Minibinder design against a bacterial oleoyl-ACP hydrolase

An arginine on one strand of the target, oleoyl-ACP hydrolase from Eubacteriales, met the starting minibinder in two ways, pairing with aspartates and lying against phenylalanines. The surrounding site was similarly mixed, with basic side chains beside hydrophobic ones. All structures and binding changes described here were computed, and none was confirmed by measurement.

Target sequence: MIYCNNYKIGLEDIGIKNEATNKALLAIMEDVAGLHSASVGYGVLDIETKKRVWILLDWKMKVIKRPKYNDDIKAETWSRKVERLYAYRDFQLKDKEGNIIAIGTSRWILIDTDRKRPMKLTADIADLYESETDKSVFPEQIEDIKCENYLFKKDYYIQRRDIDINEHMHNLNYLDMAYEILPEDVYKNKVFDNIRIVYKKEILYGEKVVCYYEEQGNKHIITAKSKDKINAIIELS

Starting binder, 79 residues: LSEDVKEEARAFLEFLANDGDFFDGFNYDDAFENFIDFFADVTGDSDDFSFDDLGMTEEQLEELLSDPSNFEDLADYFR

Trial 1, E8R/D19E/D41L, was predicted to bind far more weakly. The binder's E8 had formed salt bridges with target R84 and K120, D19 with target R107 and K200, and D41 with target R115 and R117. The variant could not be placed reliably. Reversing one charge and removing another probably suited this basic surface poorly.

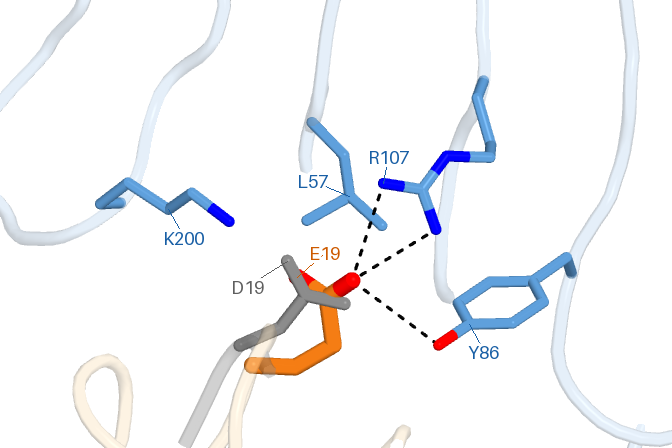
D19E near target L57, Y86, R107 and K200, with the old side chain gray, the new one orange and target residues blue. Only one of the repeated predictions is pictured each time, with dashes for its possible hydrogen bonds; a bond that most other predictions lack is treated as absent in the text.

In trial 2, E8K/N18V, predicted affinity decreased sharply. The binder's N18 had made a backbone hydrogen bond to target K200, but no dependable model emerged to show its fate. Position 8 again offered a positive charge to target R84 and K120, making repulsion a plausible shared cause.

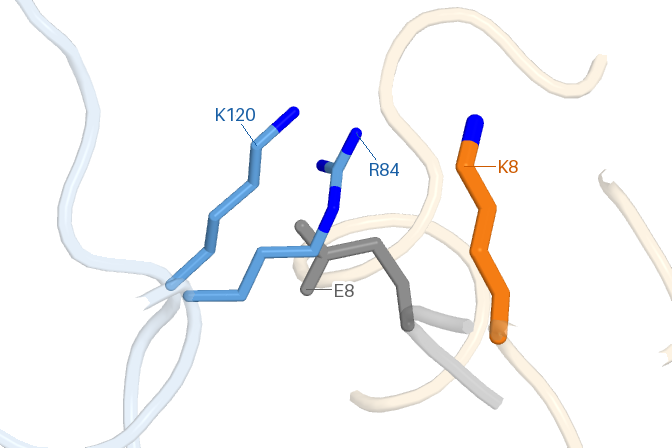
E8K beside target R84 and K120.

Trial 3, D4Y/F22M/F38L, was computed to be unfavorable. Y4 exchanged salt bridges with target R84 and K120 for a hydrogen bond and packing with K120. M22 kept most of the phenylalanine's contacts, whereas L38 gave up target L85, R117, M119 and K120. Positions 4 and 38 therefore seemed the likelier causes.

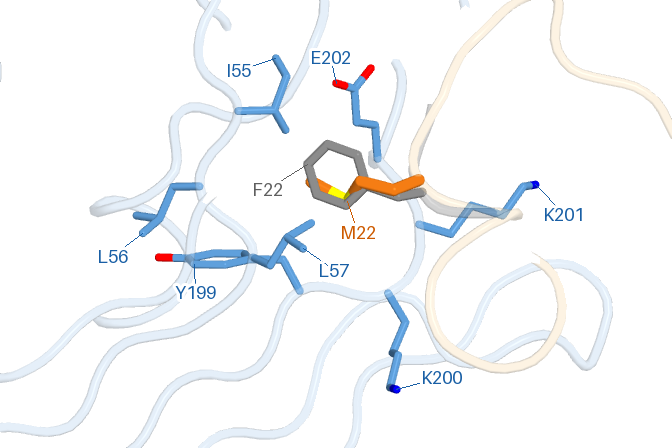
F22M among target I55, L57, Y199, K200 and E202.

Trial 4, F23W/F26L/D41S, left predicted affinity about the same, so the starting sequence remained the working design. In the binder's loop, W23 reached target V53 as well as I55 and I111, and L26 still lay against target R117. S41 lost the aspartate's salt bridges, which were either dispensable or offset by the other replacements.

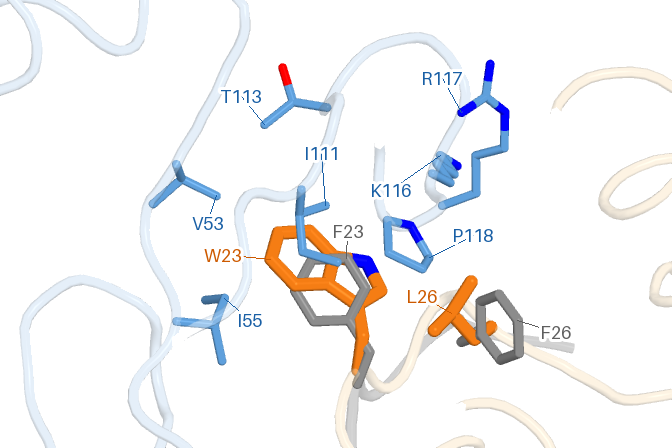
F23W/F26L near target V53, I55, I111 and R117.

Trial 5, E8D/F22A/D37S, was predicted to bind more tightly and became the working design. The shorter D8 kept its salt bridges with target R84 and K120. A22, ending the first helix, shed the ring's contacts, including target I55, L57 and Y199, but retained the backbone hydrogen bond to target K200. On the second helix, S37 traded salt bridges for hydrogen bonds to target R117. Binder D24 also gained a hydrogen bond to target H168, so the smaller side chains may have let the interface resettle, despite some salt bridges lost elsewhere.

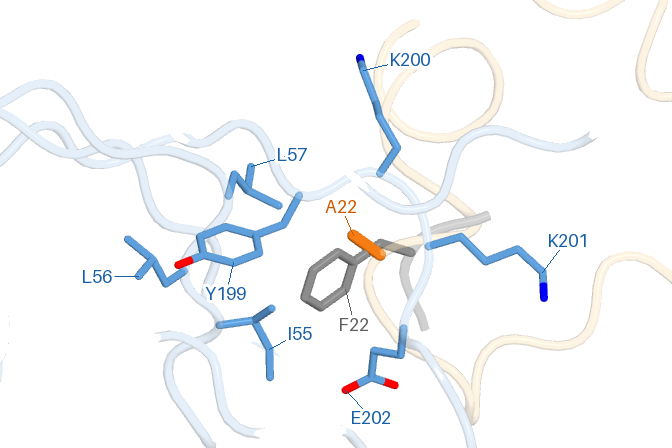
F22A among target I55, L57, Y199 and K200.

With trial 6, F23Y/N34A, predicted affinity increased, and both replacements were carried forward. Y23 rested against target I111 and K116, and A34 against target R117, just as their predecessors had, while binder D19 regained a salt bridge with target K200. These contacts explained little, although alanine's preference for helices may have steadied the second helix.

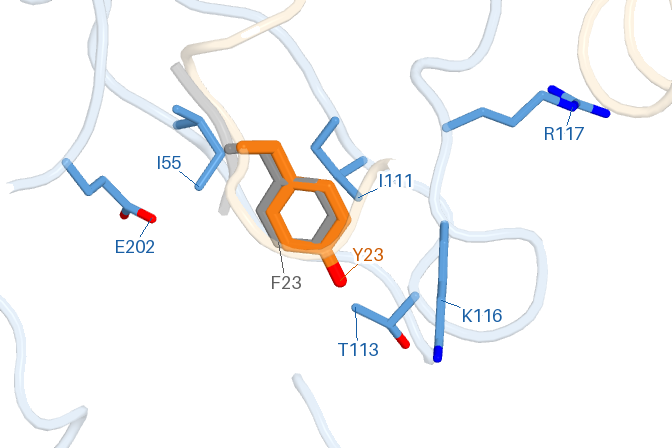
F23Y near target I55, I111, T113 and K116.

Trial 7, A11T/E14L/D24S, was predicted to stabilize the complex and gave the new working design. The binder's D24 had sat close to another acid, target E202. S24 hydrogen-bonded to that glutamate and kept the bond to target H168, plausibly relieving repulsion. On the first helix, T11 extended alanine's contact with target R84 to L85 and Y86, while L14 made no lasting contact. No single replacement could be credited.

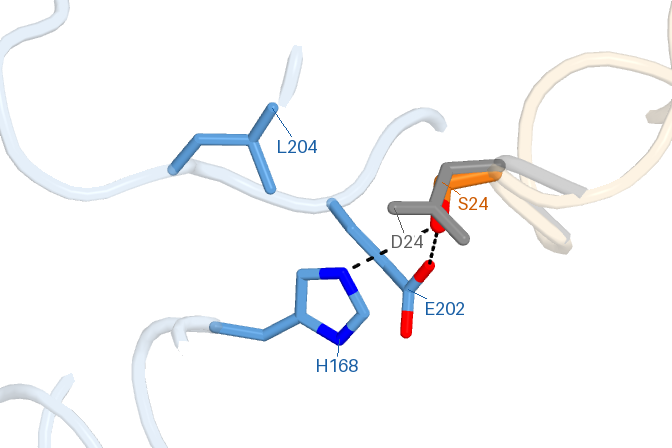
D24S beside target H168, E202 and L204.

Trial 8, F38L/D41Y, gave much lower predicted affinity. The binder's F38 had spanned target L85, R117, M119 and K120, but leucine reached only P118. Y41 lay against target M119 in place of a salt bridge to R117. Binder F12 also lost target R117 and P118, suggesting that the two phenylalanines worked as a cluster.

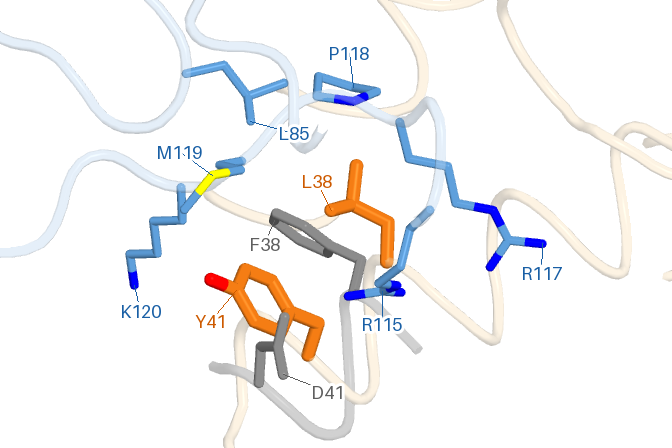
F38L/D41Y near target L85, R117, P118, M119 and K120.

Trial 9, E7K/D21G/L64A, was predicted to bind more weakly. K7 put a positive charge next to target R84, and G21 lost the salt bridge with target K229 and the packing against K201. Both replacements probably worsened the charge match. Binder position 64, on the third helix, had no steady contact before or after.

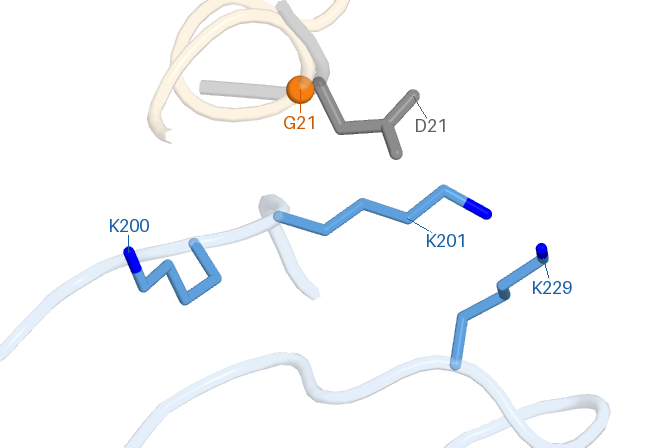
D21G beside target K200, K201 and K229.

Trial 10, E7K/D21G/F49V, was computed to be strongly unfavorable. The binder shifted: G21 made a backbone hydrogen bond with target E202, K7 left target R84, and D4 lost its salt bridges. This variant differed from the previous one only at binder positions 49 and 64, neither in steady contact with the target, so F49 may have supported the binder's own fold.

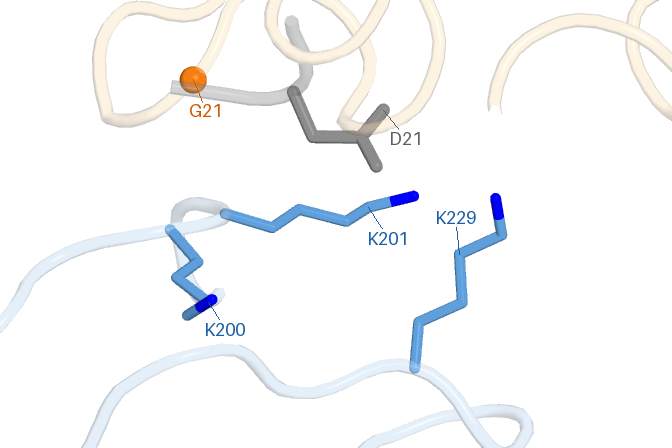
D21G with target K200, K201 and K229.

For trial 11, G25P/F26L/F38L, predicted affinity was far lower. P25 only grazed target K116, as glycine had, and L26 gained contact with target K116 and R117. L38 once more failed to cover the phenylalanine's patch. That loss was a likely cause, though proline may also have strained the loop.

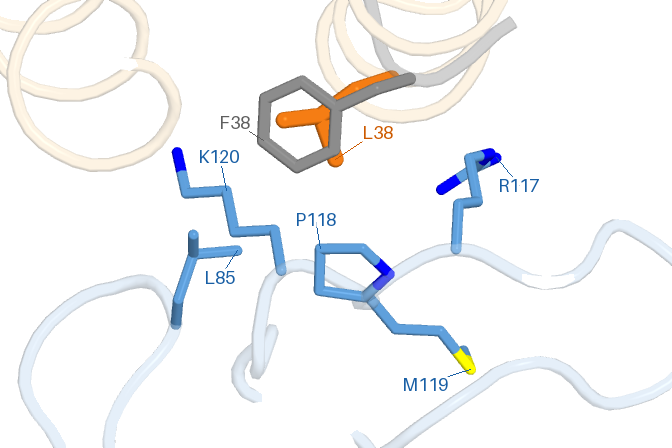
F38L among target L85, R117, P118, M119 and K120.

Trial 12, D8G/F12S/F26Y, was predicted to destabilize the complex greatly. G8 lost the salt bridges with target R84 and K120, and the small, polar S12 abandoned target L85, R117 and P118. Y26 settled against target I111, R117 and P118, but apparently could not make up for the losses on the first helix.

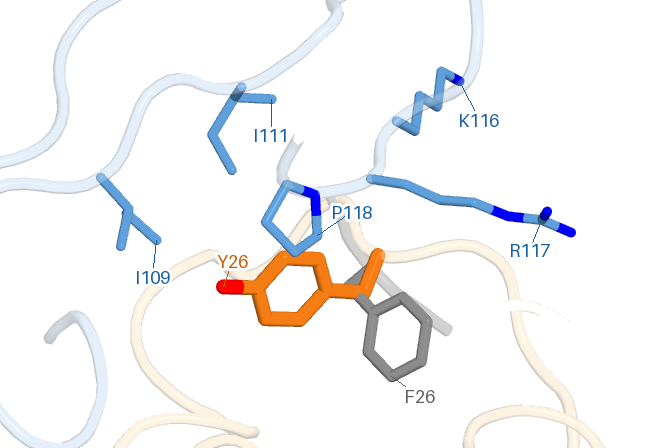
F26Y near target I111, K116, R117 and P118.

In trial 13, F15I/A22M/Y23W, predicted affinity decreased steeply. The binder's F15 had covered target L57, L85, Y86, I109 and P118, of which isoleucine kept only I109 and P118. The binder moved, and M22 lost the backbone bond to target K200, although W23 added target I55. A branched side chain may have been a poor substitute for the broad ring at position 15.

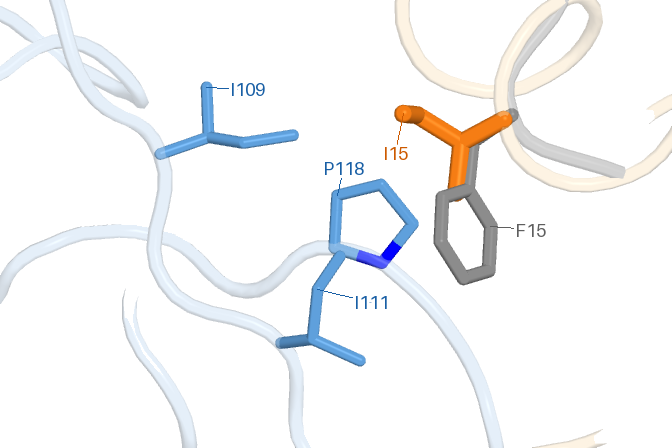
F15I near target I109, I111 and P118, with the old binder laid onto the new pose.

Trial 14, D21W/A22N/F26W, was predicted to bind more weakly. W21 forfeited the salt bridge with target K229, N22 lost the backbone bond to target K200, and W26 merely brushed target K116 and R117. Binder D19 also lost its salt bridge to K200. The added bulk seemed to offer little in exchange for these polar contacts.

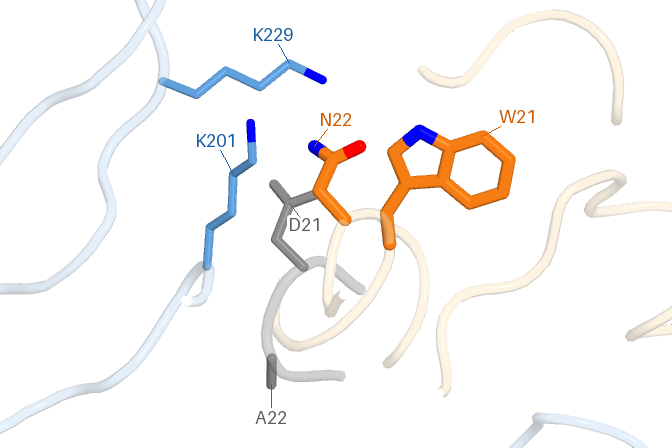
D21W/A22N near target K201 and K229, with the old binder laid onto the new pose.

Trial 15, K6R/E7A/A22V, was computed to be roughly neutral and was not kept. R6 made no steady contact, and A7 still touched target R84. V22 preserved the backbone bond to target K200 and added packing against I55, L57 and Y199, which brought no evident net benefit.

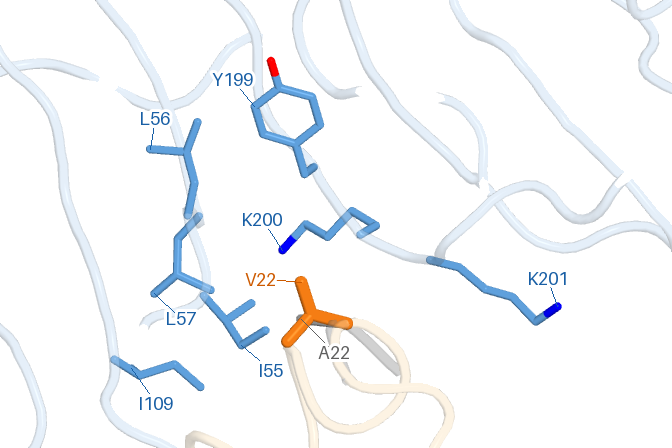
A22V among target I55, L57, Y199 and K200.

Trial 16, E7L/Y23F/S37R, was predicted to bind far more weakly. L7 stayed against target R84, and F23 kept target I111 but lost K116. R37 gave up serine's hydrogen bonds to target R117 and brought a positive charge toward that arginine, a plausible source of the penalty. Binder F12 and F15 lost some packing too.

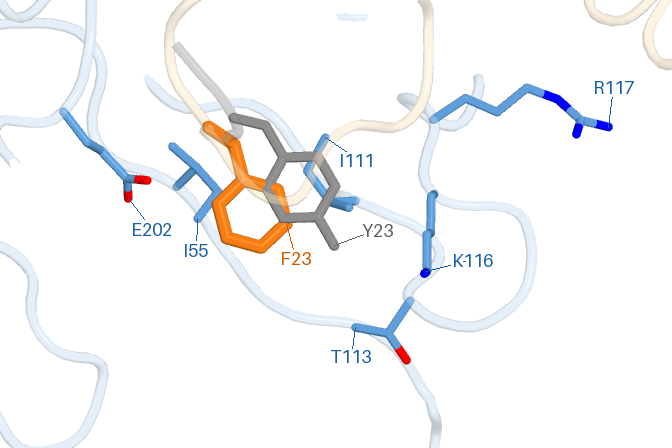
Y23F near target I55, I111, T113 and K116.

The best design overall came from trial 7 and carried E8D/A11T/E14L/F22A/F23Y/D24S/N34A/D37S. It was predicted to bind far more tightly than the starting design, with a confidently modelled interface.

Final binder: LSEDVKEDARTFLLFLANDGDAYSGFNYDDAFEAFISFFADVTGDSDDFSFDDLGMTEEQLEELLSDPSNFEDLADYFR

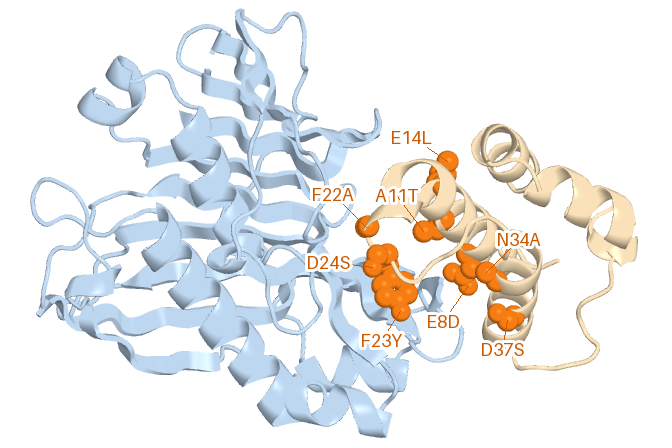
The final complex, with the target pale blue, the binder pale orange and side chains that differ from the start as orange spheres.

The predictions favored a binder with an aromatic core and an acidic or neutral rim, although replacements always came in groups, leaving each position's role an inference. Phenylalanines at binder positions 12, 15 and 38 covered the surface around target L85 and P118, and every trial that shrank one lowered predicted affinity. Acids at binder positions 4 and 8 paired with target R84 and K120, and those at 19 and 21 with target K200 and K229.

Elsewhere, the predictions favored binder S24 facing target H168 and E202, S37 hydrogen-bonded to target R117, T11 against target R84 through Y86, and Y23 against target I111 and K116. At binder position 22, a small residue that kept the backbone bond to target K200 appeared sufficient. The changes to avoid were positive charges at binder positions 7, 8 and 37, smaller side chains in the aromatic core, and possibly the loss of binder F49.